# Nanobody variants against CutA

The target was the divalent cation tolerance protein CutA from an unclassified Pseudonocardia: MTLWEVSTATPTESDARALARSAVQAGLAAGAQVEGPVGSVFVHQGEYGEGQEWRVSLMTSEARRVALQGHLVECHVWENPQVTWRELGASDGCADWVERVTRAD

The starting nanobody, numbered sequentially along its chain: EVQLVESGGGLVQPGGSLRLSCAASGYTISNKWNGWYRQAPGKGREFVAAITGSGITIYADSVKGRFTISRDNSKNTVYLQMNSLRAEDTAVYYCAARRTKRRSSLYWGQGTQVTVSS

Co-folded model of the target and the binder:
Amino acid sequence: MTLWEVSTATPTESDARALARSAVQAGLAAGAQVEGPVGSVFVHQGEYGEGQEWRVSLMTSEARRVALQGHLVECHVWENPQVTWRELGASDGCADWVERVTRAD
Amino acid sequence: EVQLVESGGGLVQPGGSLRLSCAASGYTISNKWNGWYRQAPGKGREFVAAITGSGITIYADSVKGRFTISRDNSKNTVYLQMNSLRAEDTAVYYCAARRTKRRSSLYWGQGTQVTVSS
């Protein structure tokens, strides 16, 4: 049983909350946290940049991870946003909860 | 160059309806993300609704069930149908489009005023 944290970031809090809500309500994530503002530094298309972002962290199951990733890319305000993921260890109750609420039909 | 022109705002009584339009030029809305934001006096611009290239629609919690985003590709126009309007929906409404450069601000229209008042 593999659980995943899938992460992205948006330029405003309202963007982050809308994206998180859409994923959870679609059954693609069991829960999400919106965190920010956070400082961001980056290089994009050869140009250095800095700014503020709101991080969105979502918990999901192996069964829905790829679908969640696609949802985030599709619905994001940026074209081709960063979407990253990492494996989670979880307590039995948490793992059961995530599997139950993200079960595909 | 990208231009977004909103129309359809106005004064309406609580419980009433309005349909906002966003006509795009220099930008093809087909198969693209498009959104609506609003800004009440003294507040920041906040997300209202979006429609993705594949047709997925996304709404802020405060408007879900009352507002509907749609588009007409033949007219290169995005719509926001607003039903059951409330005083707290009073704001300038902005159409938005995605830039191709990641982390860039969105393209914005000039906005259209919606006022919900008795």

All structures and binding changes here were computed, not measured, with each outcome reflecting a model's assessment of the variant's interface.

1. T52R in CDR2, together with S104T in CDR3, caused a large predicted loss against the starting design, which remained the reference. T52 had hydrogen-bonded to target E74 and nestled against E74 and C75, while S104 only grazed target W78. The variant could not be placed reliably. Arginine may be too long for the threonine's niche, though neither replacement was tested alone.

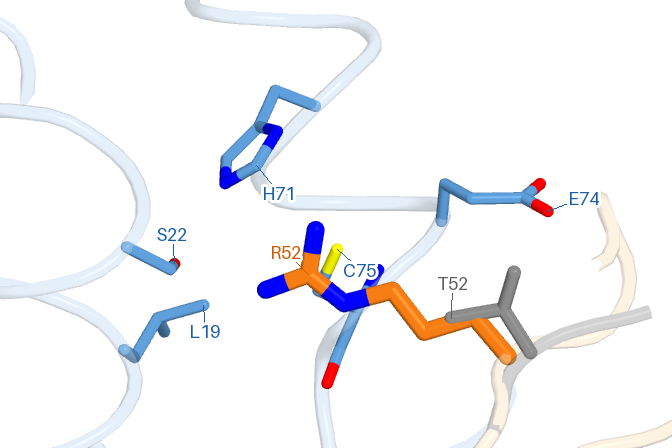
T52R overlaid on the earlier design's pose near target E74 and C75, with the old side chain gray, the new one orange and target residues blue. Dashes in these pictures mark polar contacts in a single prediction; the text goes by what most predictions agree on, which may be fewer bonds.

2. K101G and R102F in CDR3 left predicted binding essentially unchanged and were not kept. Glycine gave up a salt bridge to target E47, but its backbone hydrogen-bonded to target E79. Phenylalanine retained packing on target H44 while losing arginine's hydrogen bonds to H44 and Q82. The gains and losses may have cancelled.

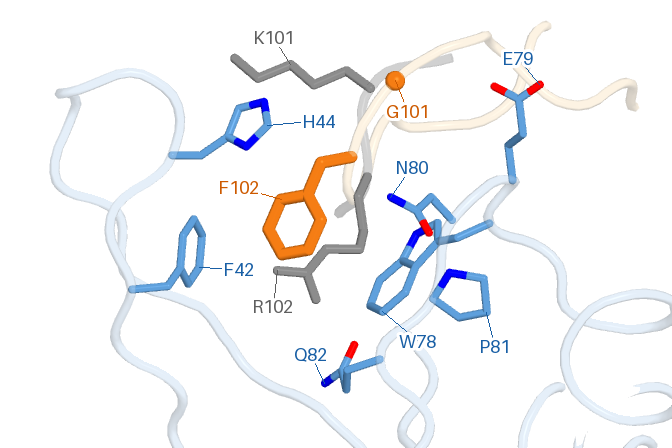
K101G and R102F with target H44, E79 and Q82.

3. S54G in CDR2 and T100S in CDR3 made no appreciable difference to predicted binding, so the reference stood. Glycine lost serine's side-chain hydrogen bond to target E74 but preserved the backbone one, suggesting that the hydroxyl was dispensable. Position 100 only brushed target E79 with either residue.

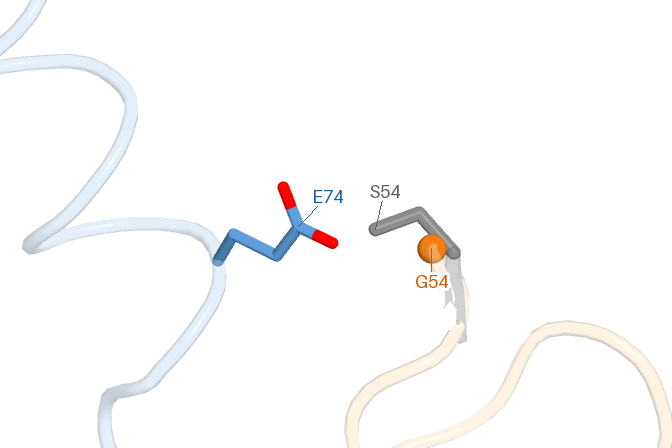
S54G beside target E74.

4. I58L in CDR2 improved predicted binding and gave a new reference. Isoleucine had rested on A18, S22 and C75 in the target's helices, and leucine kept S22 and C75. No contact was added, but leucine branches farther from the backbone and may have fitted this surface more comfortably.

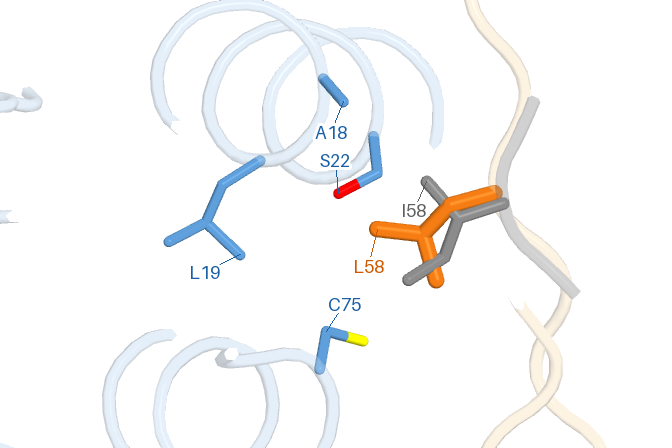
I58L against target A18, S22 and C75.

5. The variant with G55N and L58I in CDR2 was predicted to bind more weakly and was dropped. Position 55 had no lasting contact before or after, while isoleucine again reached target A18. Undoing the leucine replacement plausibly explains the loss, although the asparagine may have contributed.

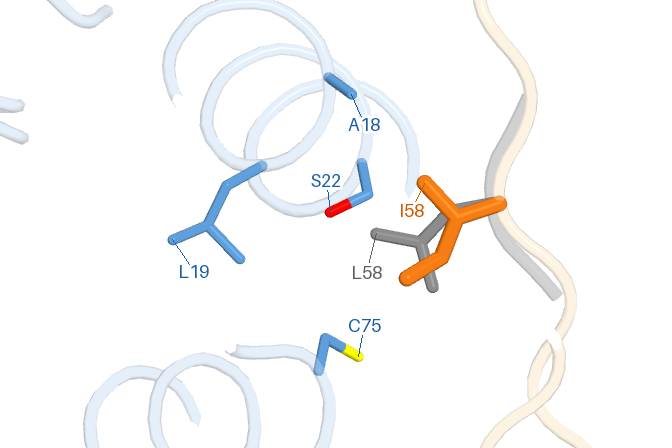
L58I against target A18, S22 and C75.

6. Combining S54D with R103Y in CDR3 reduced predicted binding, and neither was retained. Aspartate put a negative charge next to target E74. Tyrosine still lay on target F42 and W78, but it lost arginine's hydrogen bond to S40 and turned the salt bridge with E53 into a hydrogen bond. Either electrostatic change could have been costly.

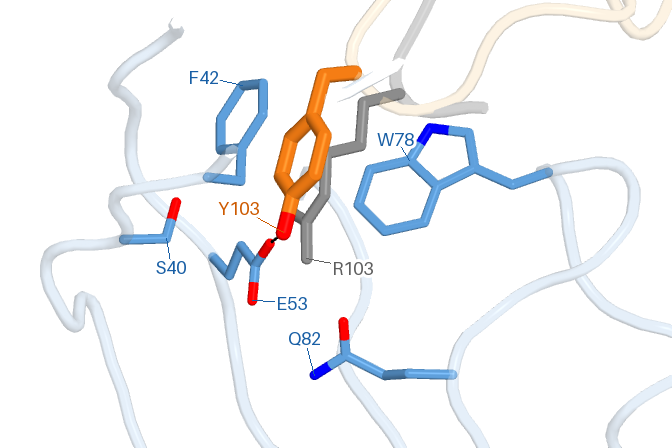
R103Y among target S40, F42, E53 and W78.

7. R103Q alone was predicted to impair binding, leaving the reference in place. Glutamine packed on target F42 and W78 and hydrogen-bonded to E53, but lacked the salt bridge and the bond to S40. The binder's R102 paired with E53 instead, without rescuing the variant. This suggests that the site favored a long, positive side chain specifically at 103.

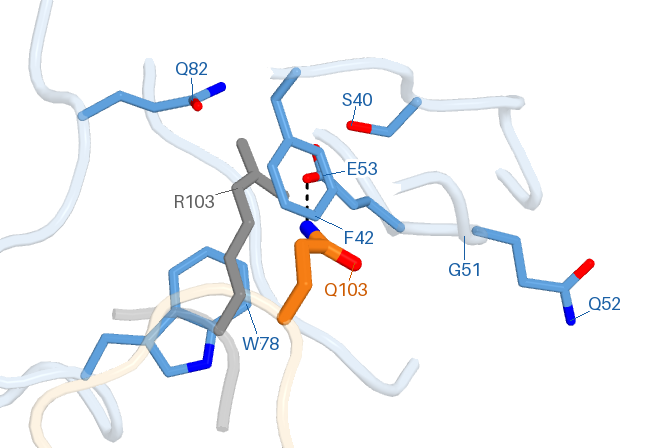
R103Q among target S40, F42, E53 and W78.

8. G53V and I56V in CDR2 brought a predicted loss and were discarded. Valine at 53 lost glycine's faint contact with target E74, and the shorter side chain at 56 now hardly reached target C75. The binder's R98 also shifted a hydrogen bond from the target backbone at E74 to W78. Looser packing around C75 is one possible cause.

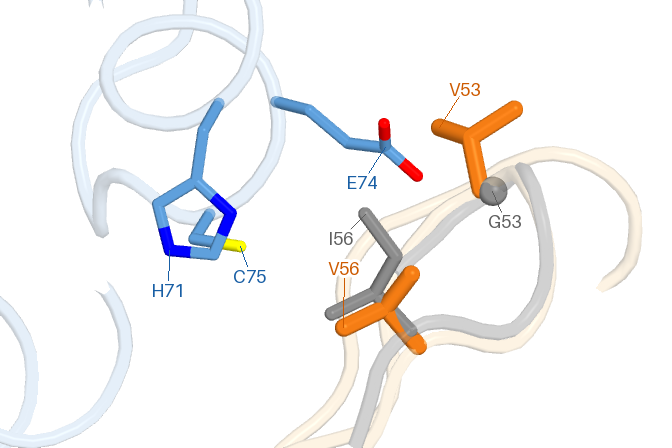
G53V and I56V near target H71, E74 and C75.

9. K101I was predicted to diminish binding and was not adopted. In the reference, lysine only skimmed target H44 and Q45, whereas isoleucine packed on H44. That added contact does not explain the loss, but a stiff, branched residue may have suited the loop poorly.

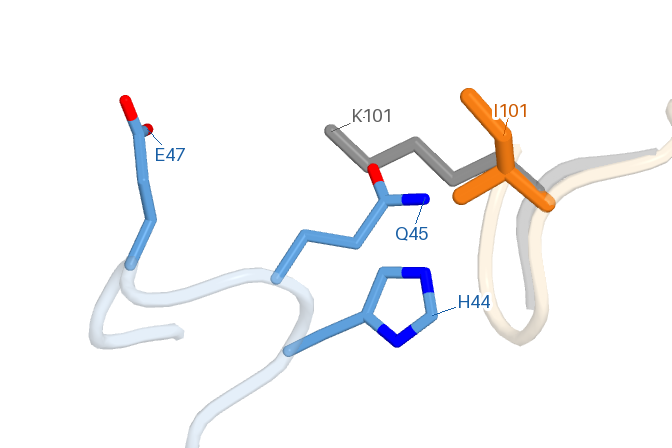
K101I near target H44, Q45 and E47.

10. With Y59D in CDR2 and S104A, predicted binding improved, and the variant became the reference. Tyrosine had scarcely met target R21, but aspartate formed a salt bridge and a backbone hydrogen bond with it. Alanine, like serine, stayed at the edge of target W78. The new charge pair is the likelier cause, though it was not isolated. Meanwhile, the binder's K64 lost its hydrogen bond to target Q25 and sat close to the like-charged R21.

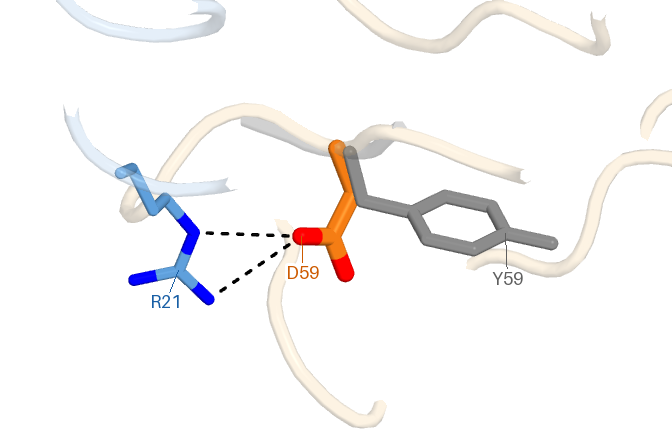
Y59D beside target R21.

11. K101G and R102F, now added to a reference carrying L58, D59 and A104, produced a predicted gain and were carried forward. Glycine exchanged lysine's hydrogen bond to target Q45 for a backbone bond to E79. Phenylalanine gave up arginine's contact with target N80 and its backbone bond to H44, but packed on both F42 and H44. The aromatic contact with F42, absent in variant 2, may explain why the same pair fared differently here.

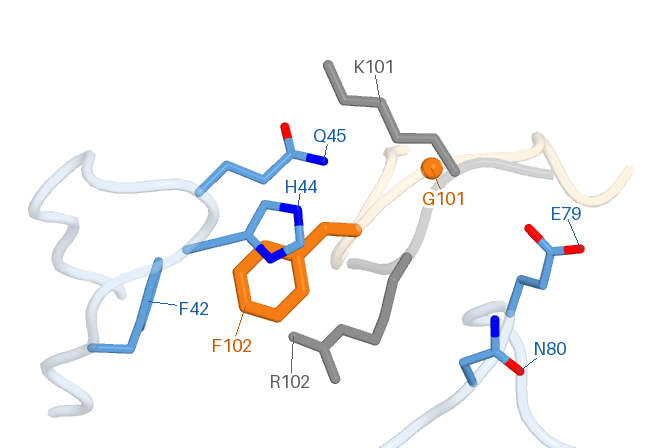
K101G and R102F with target F42, H44, Q45 and E79.

12. Predicted binding fell with L106V in CDR3, so leucine stayed. Both residues made only glancing contact with target V77. Elsewhere, the binder's F102 traded target F42 for N80, and R103 packed less on target E53, hinting that leucine helped to position the loop.

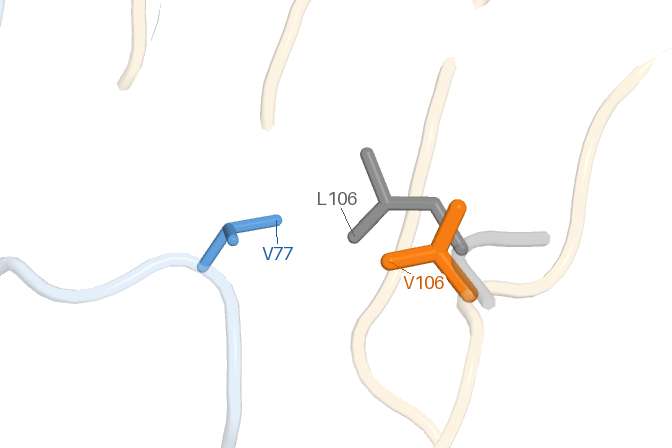
L106V near target V77.

13. L58Y with R103N was predicted to bind far more weakly and was set aside. Tyrosine added packing on target A18 and a hydrogen bond to the C75 backbone, but the binder's I56 lost its hold on C75. The short asparagine kept target W78 and bonded to Q82 while losing F42 and E53, and the binder's F102 also left F42. Crowding at 58 and lost reach at 103 could both have mattered.

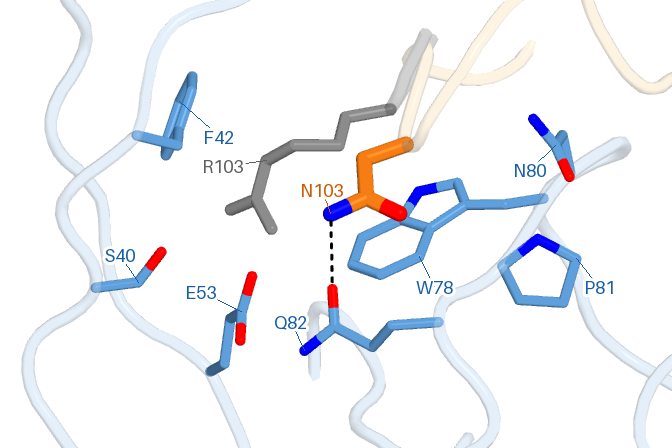
R103N with target F42, E53, W78 and Q82.

14. A large predicted loss followed G101Y and L106I, and the reference was retained. Tyrosine leaned on target H44 and isoleucine on target V77, but glycine's backbone hydrogen bond to target E79 disappeared. The extra packing apparently could not compensate for a disturbed loop.

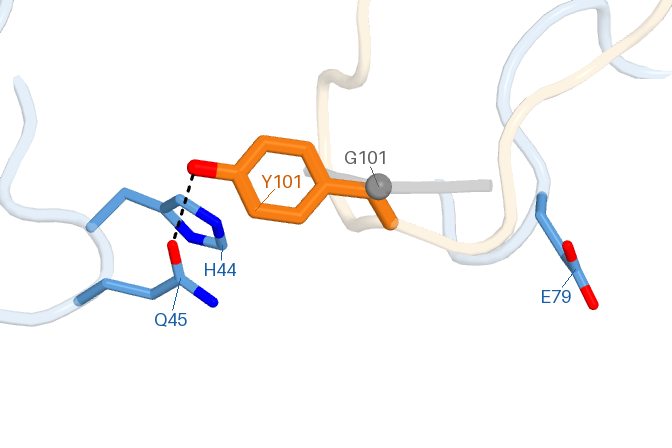
G101Y near target H44, Q45 and E79.

15. S54Y and R103Y sharply reduced predicted binding and were not kept. Tyrosine at 54 packed on target E74 and preserved the backbone hydrogen bond to it. At 103, a neutral hydrogen bond again replaced the salt bridge to target E53, and the binder's F102 slipped off target F42. The earlier glutamine result makes the missing arginine the stronger suspect.

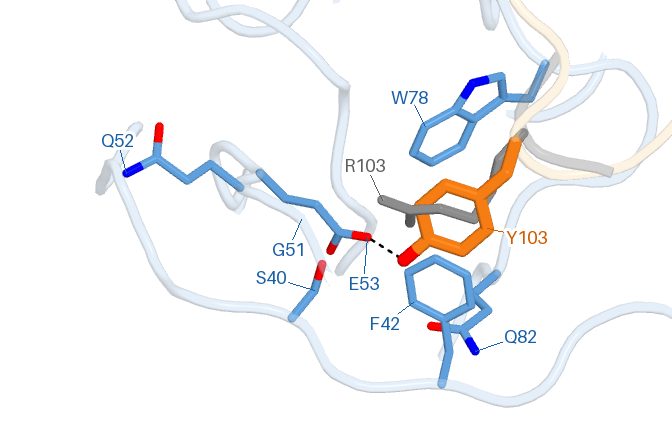
R103Y among target F42, E53 and W78.

16. Predicted binding held steady with S54W and R98K in CDR3, and the reference did not change. Tryptophan maintained the hydrogen bonding to target E74 and added packing. Lysine reproduced arginine's bond to the target's H76 backbone and its packing on V77 and W78. Preserving these contacts probably made the pair tolerable.

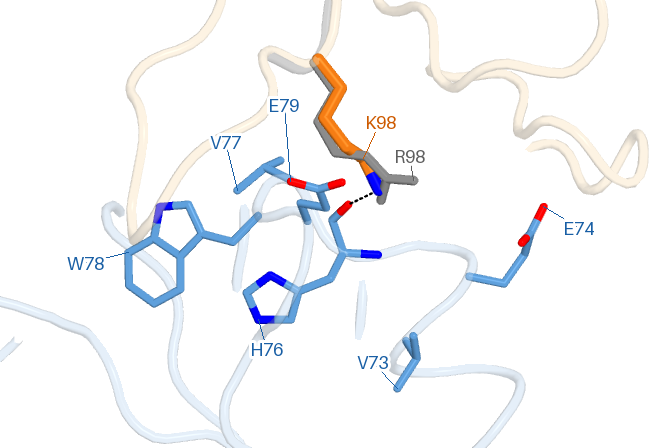
R98K alongside target H76, V77 and W78.

17. G101K with R103F was predicted to impair binding severely and was rejected. Lysine found no stable partner, and the backbone bond to target E79 was lost. Phenylalanine covered target F42 and W78 but could not pair with E53, while the binder's F102 lost F42. A positive charge at 101 apparently could not stand in for one at 103.

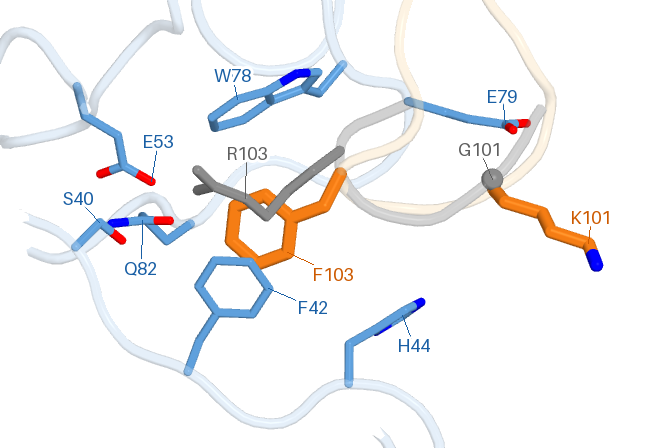
G101K and R103F with target F42, E53, W78 and E79.

18. G101I alone diminished predicted binding, so glycine remained. Isoleucine barely reached target H44 and forfeited the backbone bond to E79, and the binder's R103 packed less on target E53. Glycine's flexibility probably allowed a loop shape that the larger residues did not.

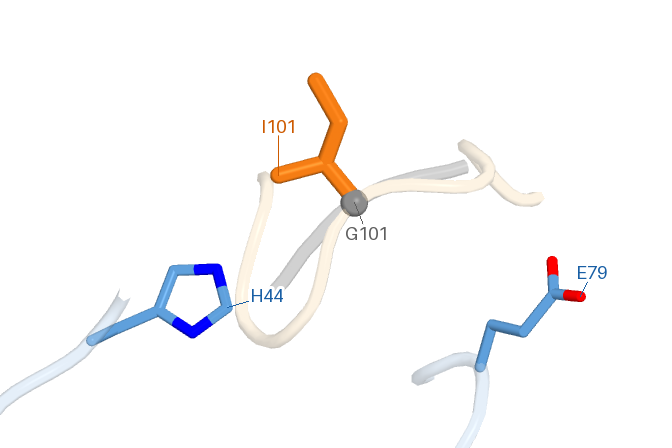
G101I near target H44 and E79.

The best design was variant 11, carrying I58L, Y59D, K101G, R102F and S104A. It had a confidently modelled interface and was predicted to bind far more tightly than the starting nanobody: EVQLVESGGGLVQPGGSLRLSCAASGYTISNKWNGWYRQAPGKGREFVAAITGSGITLDADSVKGRFTISRDNSKNTVYLQMNSLRAEDTAVYYCAARRTGFRASLYWGQGTQVTVSS

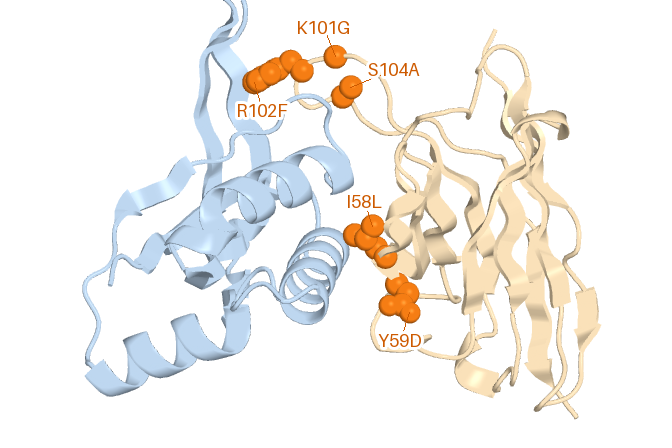
The final complex, with the target pale blue, the binder pale orange and side chains that differ from the start as orange spheres.

Along this target's helices, the predictions favor leucine at binder position 58 against S22 and C75, and an acidic residue at 59 joining D61 at target R21. They also support keeping the compact T52 and the hydrophobic I56 by target E74 and C75, although these were only changed in pairs. The binder's W33 on target C75 and V77, Y37 on D15, and F47 on S14 and A18 also carried the interface but were never varied.

In CDR3, the predictions favor a long, positive side chain at 98 along target H76 to W78, glycine at 101 bonding to E79, phenylalanine at 102 on F42 and H44, and leucine at 106. The most consistent preference was for arginine at 103, which lay across target F42 and W78 while pairing with E53. Position 54 appeared to tolerate both small and large residues. The changes to avoid are neutral replacements at 103, bulky hydrophobic residues at 101, a shorter side chain at 106, and possibly a long residue at 52 or an acid beside target E74.